# Fitting a nanobody to a YgjP-like metallopeptidase domain, swap by swap

The target is the YgjP-like metallopeptidase domain-containing protein from Stella, and the binder is a nanobody. Residues are numbered sequentially along each chain.

Target sequence: MRSLHFDGMELAVRLKVHPRACRIVLRVDPQDASIDLVVPRGVRLAEAVAFARSKGEWIRRRIEALPPKVPFVDGNVIPVLGCDRRIRHRGLRCAEARGAVWTEEPGELHVVGEDAHLPRRIADWLKLQAREDFARRARLFAETTGQEVRRVVVRDTRSRWGSCAVDGTLSFSWRLVHAPAFVIDYVVAHEVAHLTEMNHGRHFWAVVDRLVPDSGRPRAWLRVKGGSLLRFG

Starting binder sequence: EVQLQESGGGLVQAGGSLRLSCAASGRTFDLDSMGWFRQAPGKEREFVAEIVLIDGRAYYADSVKGRFTISRDNAKNTVYLQMNSLKPEDTAVYYCAAFEFLPPNPRYWGQGTQVTVSS

In silico complex, binder last:
């Protein structure tokens, strides 16, 4: 990780050497706005830095186009499995606490601990909720297709919402927990369909169509609003 | 890296037709789909149409179903939007977009082409 200064901005840059790359490539991370600078073998550091600086205006536009951040702090509202919840910091301890993070009524999410720890504690709790919810959905869908889900895991990926391994392990971004239920259903159904068909051909989409009634609606939602899901934290 | 070039916008009378084109160049092998979005002044960007590149399955916004058709020419890495029975409310800047498999956002955007429908 390096820091570059451009036009009043301090940019965190990850330099990656890729032996098969043919040109220098810039990417803006959609979660934290850091820059991936992928370079071919043999490219000098000075060349890579000069290229990144020459693209400063492009970088600025990409960063400015990112959805607003929604930090996990007291008073902020975050969507959790289709329900908006206001974060309530209950101090370092609370007699009514049922763990570090808990819910009681719709609309609130309670957390205890030091201010600096709240984002991690809330994220850890959300990961548990996501894993349980996504596994439940996946197993219901798999019953429909006559398939068995080996395992459901959650990860903090930045480039895809889900994947299916050859062994039947389904992986999801935990941040999908912030999406509406019909979107969660679609992404989970999509990965369950891979248990029957690894390629995105006609047979794969026929399976998806059996599992969810209208894949166009959640696809449209993800195309417009999916980037905002990466901005919670 | 993928670059998108739109063409075909312009001025047309209500009831008329236009055909938009979007040519993709660069590393197009990883693309899952391409599509069109539009944005009228003072409004949020809205989805118009999407086509899955491997099998040609198409999706449309309700406001354009039956009037617009998206199609592809994989040999030219180009998608088309045939817009028929145009209405004044179709007036907007139309953006081509390209997506890798299940990304959080469109990976690549074009610069946009203006479509104006006069009554």
């Amino acid at each position: 990780m390096r820091s570059l200064h451009f036009d009043g901005m301090e940019l965190a840059v990850r330099l990656k050497v890729h032996p098969r790359a043919c040109r220098i490539v810039l990417r803006v991370d959609p979660q934290d706005a850091s820059i991936d600078l992928v370079v071919p073998r043999g490219v000098r550091l000075a060349e890579a830095v000069a290229f990144a600086r020459s693209k400063g205006e492009w970088i600025r536009r990409r960063i400015e186009a990112l959805p607003p951040k929604v930090p996990f702090v007291d008073g902020n509202v975050i969507p959790v499995l289709g329900c908006d919840r206001r974060i309530r910091h209950r101090g370092l301890r609370c007699a009514e606490a049922r763990g570090a993070v808990w819910t009681e009524e719709p609309g609130e999410l309670h957390v205890v601990g030091e201010d600096a720890h709240l984002p991690r504690r809330i994220a850890d709790w959300l990961k548990l909720q996501a894993r349980e919810d996504f596994a439940r959905r996946a197993r219901l869908f798999a019953e429909t297709t006559g398939q068995e889900v080996r395992r459901v895991v959650v990860r903090d990926t930045r480039s895809r919402w889900g994947s299916c391994a050859v062994d039947g392990t389904l992986s999801f971004s935990w941040r999908l927990v912030h999406a509406p239920a019909f979107v969660i259903d679609y992404v989970v159904a999509h990965e369950v369909a891979h248990l029957t068909e690894m390629n995105h051909g006609r047979h794969f989409w026929a399976v998806v169509d059996r599992l969810v009634p209208d894949s166009g609606r959640p696809r449209a939602w993800l195309r417009v609003k999916g980037g905002s899901l990466l901005r919670f934290g | 890296e993928v670059q998108l070039q739109e063409s075909g916008g312009g001025l047309v009378q209500a009831g008329g037709s236009l055909r938009l084109s979007c040519a993709a160049s660069g590393r197009t092998f990883d693309l899952d789909s391409m599509g069109w979005f539009r944005q009228a002044p003072g409004k949020e960007r809205e989805f118009v149409a999407e086509i899955v590149l491997i099998d040609g399955r198409a999706y449309y916004a309700d406001s354009v179903k039956g009037r617009f058709t998206i199609s592809r020419d994989n040999a030219k890495n180009t998608v088309y939007l045939q817009m028929n029975s145009l209405k004044p409310e179709d007036t907007a800047v139309y953006y081509c977009a390209a997506f890798e498999f299940l990304p959080p956002n469109p990976r690549y955007w074009g610069q946009g082409t203006q479509v104006t429908v006069s009554s």

Every structure and every binding outcome below was computed, and nothing here was measured at the bench.

## Trial 1: L102->M

The first swap was in CDR3, the longest of the binder's three loops, where L102 became methionine. The starting binder had no trustworthy predicted placement on the target, so there were no contacts to assign to the leucine.

With L102->M, binding was predicted to improve, and the methionine version became the incumbent, the design that later swaps were built on.

The new model had a readable interface. M102 sat against the target's Y186, V187 and H190, all on a helix, and its backbone hydrogen-bonded to the backbone of the target's W161. Methionine is a long, flexible, nonpolar side chain, which probably suits this largely greasy patch. Without a reliable starting pose, though, a direct comparison with leucine isn't possible.

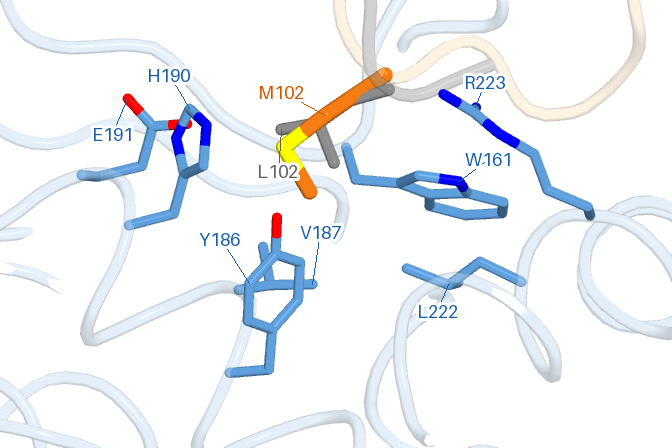
Close-up of L102->M with the old side chain in gray, the new one in orange and target residues including W161, Y186, V187 and H190 in blue. Dashes in these pictures mark polar contacts in a single prediction; some don't hold up in repeat predictions, and the text doesn't count them.

## Trial 2: R57->Y

R57 is in CDR2. In the incumbent it lay against the target's W205 and formed a salt bridge with the target's D209. The swap put tyrosine there, trading a positive charge for an aromatic ring.

Binding of this binder to the target, given R57->Y, was predicted to drop, and by a wide margin. The incumbent stayed.

The variant had no reliable placement, so Y57 had no contacts to read. The likely reason is charge: tyrosine is neutral at ordinary pH and cannot replace arginine's salt bridge to D209.

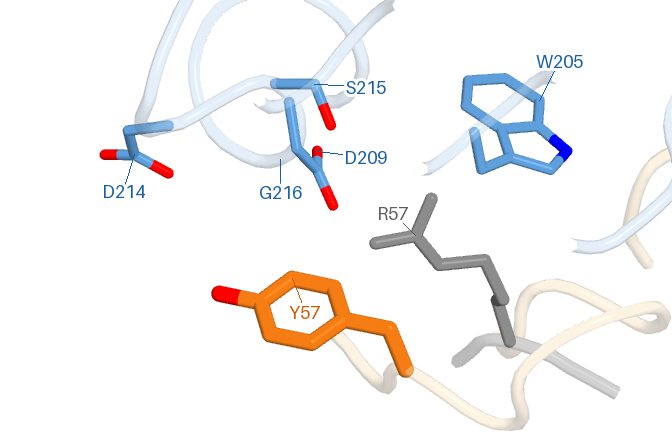
Close-up of R57->Y, with target residues W205, D209, S215 and G216 among those drawn.

## Trial 3: E100->R

E100, in CDR3, made no lasting contact with the target in the incumbent. The swap to arginine reversed its charge from negative to positive.

Record for E100->R. Predicted outcome: loss of affinity. The incumbent was kept.

No dependable pose came back, and the old residue's lack of contacts doesn't explain the result. One tentative reading is that the target's R160, also positive, is a poor neighbor for another arginine.

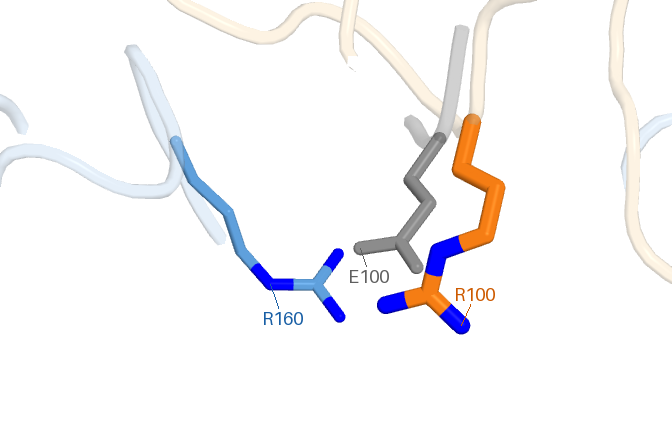
Close-up of E100->R, with the target's R160 drawn.

## Trial 4: E50->Q

E50 is in CDR2, and its negative side chain formed salt bridges with two target arginines, R219 and R223. Glutamine is close to glutamate in size and still polar, but it carries no charge, so this swap was a fairly clean test of the charge itself.

Re: E50->Q on this binder: it was predicted to bind the target much more loosely. The incumbent stayed in place.

The model found no convincing position for the variant. Since size barely changed, losing the negative charge between two arginines is the probable cause.

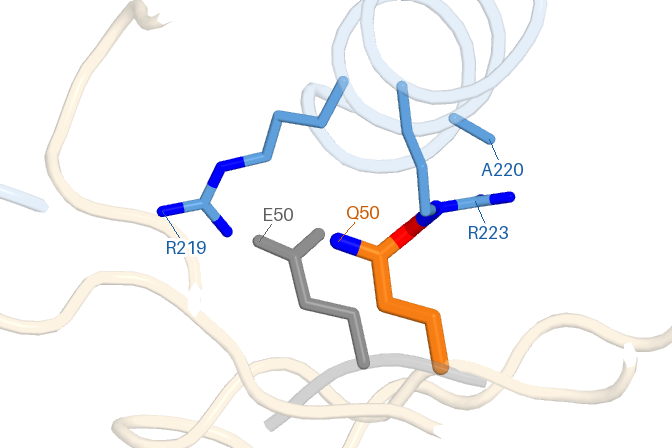
Close-up of E50->Q, with target residues R219, A220 and R223 drawn.

## Trial 5: D55->F

D55, also in CDR2, made only glancing contact with the target's R202 and W205. Phenylalanine replaced a small, charged side chain with a large, greasy one.

Here's my read on D55->F: probably a loss in affinity, going by the prediction. The incumbent carried on.

The interface could not be placed with confidence, so whether F55 would have stacked on W205 is unknown. Losing a negative charge near R202 may have hurt, but the original contact was too slight to explain much.

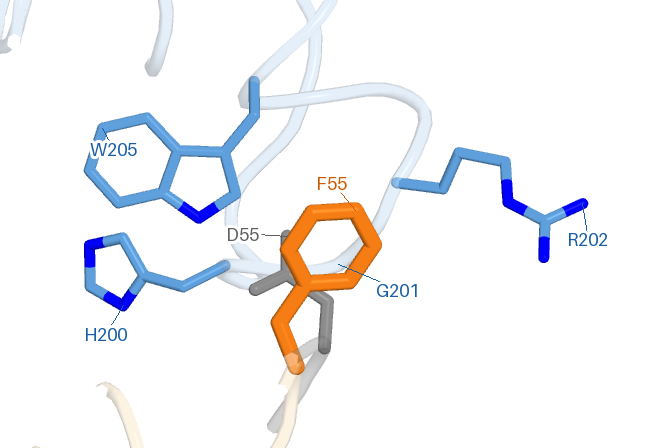
Close-up of D55->F, with target residues H200, G201, R202 and W205 drawn.

## Trial 6: Y59->Q

Y59 sits near the end of CDR2. Its ring lay over the target's G216 and against R219. Glutamine is smaller, polar and has no ring.

With Y59->Q, binding was predicted to weaken, and the incumbent was unchanged.

Again there was no pose solid enough to show what the new residue touched. The plain inference is that glutamine couldn't replace the broad aromatic surface that had covered G216 and R219.

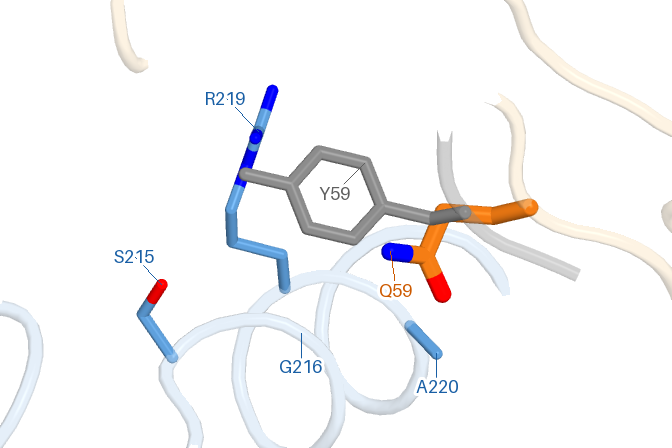
Close-up of Y59->Q, with target residues S215, G216, R219 and A220 drawn.

## Trial 7: F99->Y and F101->D

This trial made two CDR3 swaps together. F99 had rested against the target's R223, and F101 against the target's H200. Tyrosine at 99 kept the ring and added a hydroxyl, while aspartate at 101 replaced a ring with a small negative charge.

Binding of this binder to the target, given F99->Y and F101->D, was predicted to rise. Both swaps were carried into the new incumbent.

Y99 still lay against R223, and D101 formed a salt bridge with the target's R160. Elsewhere, the binder's D32 gained a hydrogen bond to H200 and V52 settled against W205. In exchange, F47 let go of R223 and V224, and W109 let go of the target's R62. The new charge pairing at 101 is a reasonable explanation, but the swaps were never separated, so the credit belongs to the pair.

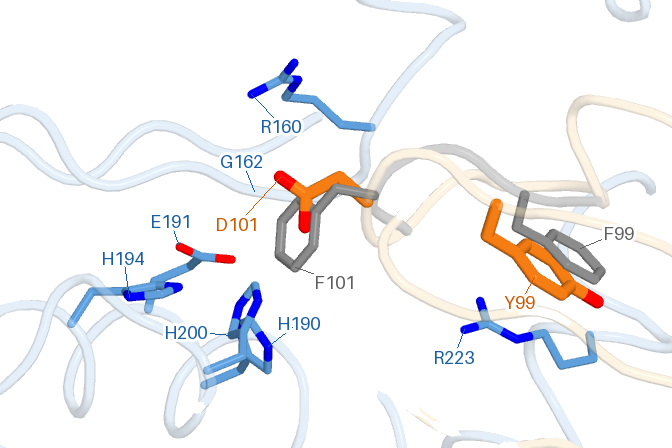
Close-up of F99->Y and F101->D, with target residues including R160, H190, H194, H200 and R223 drawn.

## Trial 8: P104->V

P104, toward the end of CDR3, was nestled among the target's R158, S159, W161 and L230. Valine is also compact and nonpolar, but it lacks proline's rigid ring.

Record for P104->V. Predicted outcome: gain of affinity. Valine joined the incumbent.

V104 kept all four of those contacts, added R160, and formed a backbone-to-backbone hydrogen bond with S159. Nearby, D32 now lay against H200, F47 regained R223, and E100 formed a salt bridge with R160 as D101 gave up its own. Keeping the nonpolar contact while gaining a backbone bond probably accounts for the improvement.

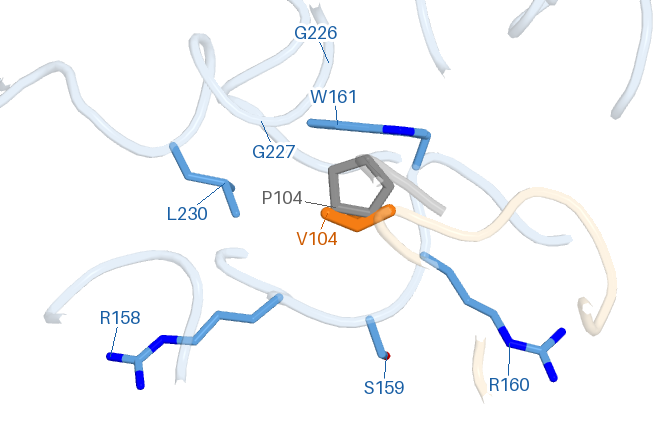
Close-up of P104->V, with target residues including R158, S159, R160, W161 and L230 drawn.

## Trial 9: D101->E and P103->Y

By this point D101 hydrogen-bonded to the target's H190, H194 and H200, despite sitting near the like-charged E191. H190, E191 and H194 belong to the HExxH motif, a metal-binding signature of many metallopeptidases. P103 contributed a hydrogen bond from its backbone to W161. The two swaps lengthened the acid at 101 and put a large aromatic residue at 103.

Re: D101->E with P103->Y on this binder: it was predicted to bind the target far more loosely. The incumbent held its place.

E101 kept its bonds to H194 and H200 but lost the one to H190, and it remained close to E191. Y103 lay against S159 and R160 but no longer made the backbone bond to W161. D32's contact with H200, E100's salt bridge to R160 and M102's contact with V187 disappeared too. The extra length at 101 may have disturbed a close fit, though the two swaps can't be told apart.

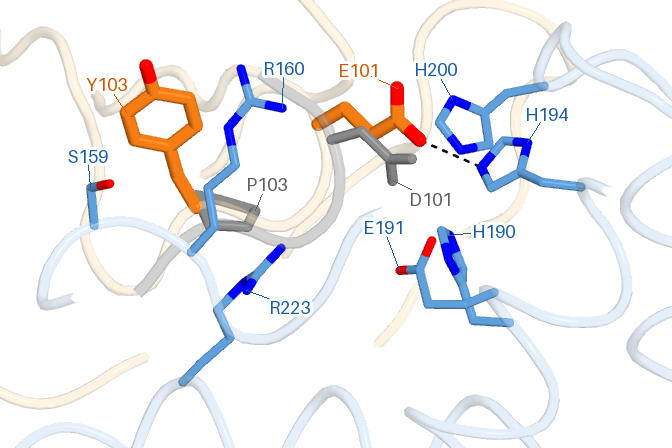
Close-up of D101->E and P103->Y, with target residues including S159, R160, H190, H194 and H200 drawn.

## Trial 10: I54->D and Y99->L

I54, in CDR2, lay against the target's N199 and H200, while Y99 was still against R223. The swaps put a small negative charge at 54 and a nonpolar side chain without a ring at 99.

Here's my read on I54->D with Y99->L: probably a gain in affinity, as the prediction had it. Both entered the incumbent.

L99 kept the contact with R223. D54 only grazed N199, H200 and G201, a lighter touch than isoleucine's. These contacts don't explain the improvement, and nothing here shows which swap mattered more.

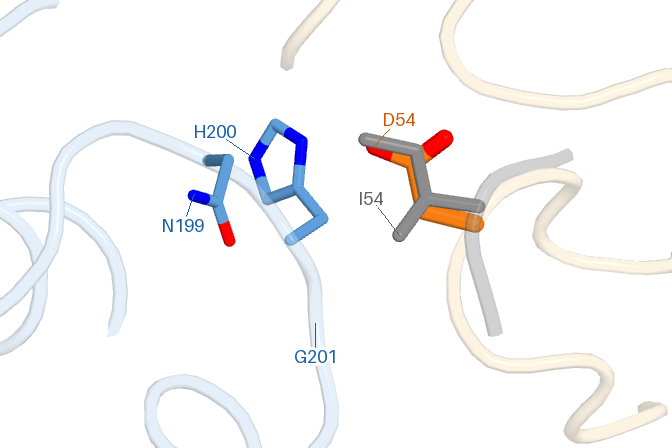
Close-up of I54->D, with target residues N199, H200 and G201 drawn.

## Trial 11: E50->P and R57->W

This pair returned to two charged CDR2 positions. E50 still bridged R219 and R223, and R57 still paired with D209 while lying against W205. Proline and tryptophan are both uncharged.

With E50->P and R57->W, binding was predicted to weaken severely. The incumbent was untouched.

The model could not dock the variant reliably. Removing both charges at once probably cost the salt bridges on either side of CDR2, but the trial can't divide the damage between them.

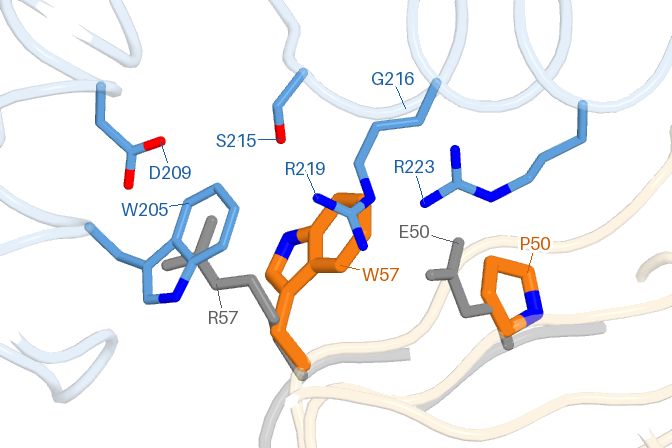
Close-up of E50->P and R57->W, the variant laid onto the earlier design's pose, with target residues including W205, D209, R219 and R223 drawn.

## Trial 12: R57->K and D101->S

R57 was tried as lysine, which keeps the positive charge. In the same trial D101, with its hydrogen bonds to H190, H194 and H200, became serine, which is smaller and neutral.

Binding of this binder to the target, given R57->K and D101->S, was predicted to drop sharply. The incumbent remained.

K57 kept both the contact with W205 and the salt bridge to D209. S101 lost all three histidine bonds, leaving only a hydrogen bond from its backbone to R160. D55 also shifted from W205 to G201. The contacts point toward the serine, though lysine's share can't be ruled out.

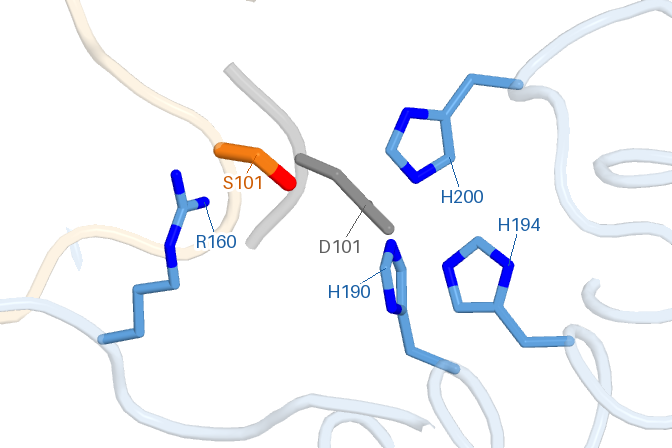
Close-up of D101->S, with target residues R160, H190, H194 and H200 drawn.

## Trial 13: R57->Y

The tyrosine swap from trial 2 was repeated, now on a binder with a different CDR3 and an aspartate at 54. R57 was still paired with D209 and lying against W205.

Record for R57->Y. Predicted outcome: a large loss of affinity. The incumbent stayed as it was.

This time the pose was readable. Y57 kept the contact with W205, but the salt bridge to D209 was gone. D55 came away from W205, and Y59 exchanged its hydrogen bond to S215 for one to R219. An aromatic contact with W205 apparently couldn't make up for the missing charge.

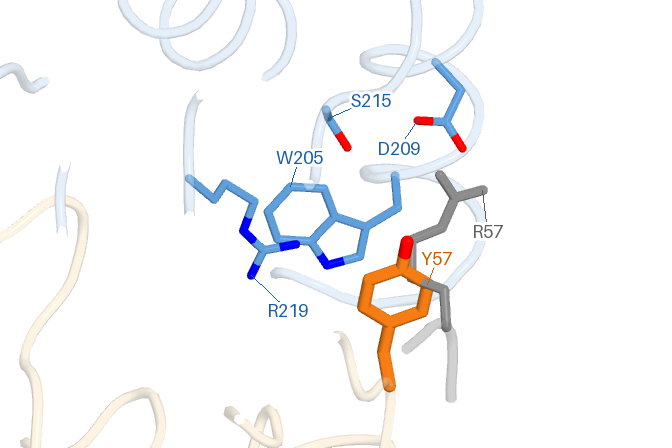
Close-up of R57->Y, with target residues W205, D209, S215 and R219 drawn.

## Trial 14: S33->N

S33, in CDR1, only brushed the target's R219. Asparagine is polar and neutral like serine, but larger.

Re: S33->N on this binder: it was predicted to bind the target more loosely, so serine was retained.

N33 made light contact with R219 and R223, slightly more than serine had. The contacts therefore don't explain the loss; the added bulk may have been awkward beside the neighboring salt bridges.

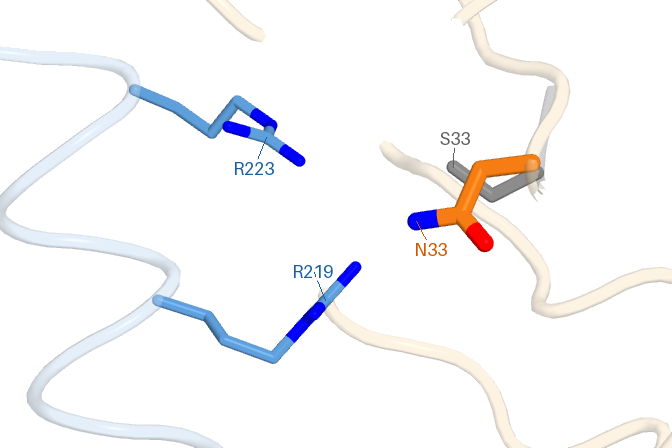
Close-up of S33->N, with target residues R219 and R223 drawn.

## The best design

The best design was the incumbent set in trial 10. It differs from the start by I54->D, F99->L, F101->D, L102->M and P104->V, and it was predicted to bind far more tightly than the starting binder, through a confidently modeled interface.

Final binder sequence: EVQLQESGGGLVQAGGSLRLSCAASGRTFDLDSMGWFRQAPGKEREFVAEIVLDDGRAYYADSVKGRFTISRDNAKNTVYLQMNSLKPEDTAVYYCAALEDMPVNPRYWGQGTQVTVSS

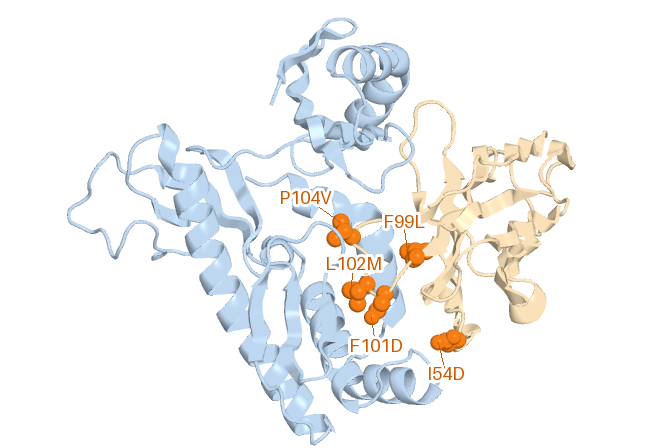
The whole final complex, with the target in pale blue, the binder in pale orange and the side chains that differ from the start shown as orange spheres.

## What this target wants from a binder

The predictions favor matched charges in CDR2. Position 50 wants a negative side chain to face R219 and R223: neutral glutamine alone was predicted to be much worse, as was a pair that included proline. Position 57 wants arginine, which reaches both D209 and W205. Tyrosine failed there in two backgrounds. Lysine kept the contacts, but it was tested only alongside D101->S, so its value is unsettled.

Position 59 favors a broad aromatic side chain over G216 and R219, and position 55 favors aspartate over phenylalanine, for reasons that are less clear.

In CDR3, position 101 seems to want a short acid facing H190, H194 and H200. Glutamate and serine both came with large predicted losses, though each had a partner swap. Methionine at 102 and valine at 104 suit the nonpolar surroundings, and both make backbone bonds to the target. Proline at 103 also offers a backbone bond, to W161, which was missing when tyrosine took its place. Position 99 touched R223 as phenylalanine, tyrosine or leucine, so its best side chain remains open, as does the separate value of aspartate at 54.

The main things to avoid are neutralizing E50 or R57, placing a positive charge at 100, and assuming that more contact means tighter binding. S33->N touched slightly more of the target and was still predicted to be worse.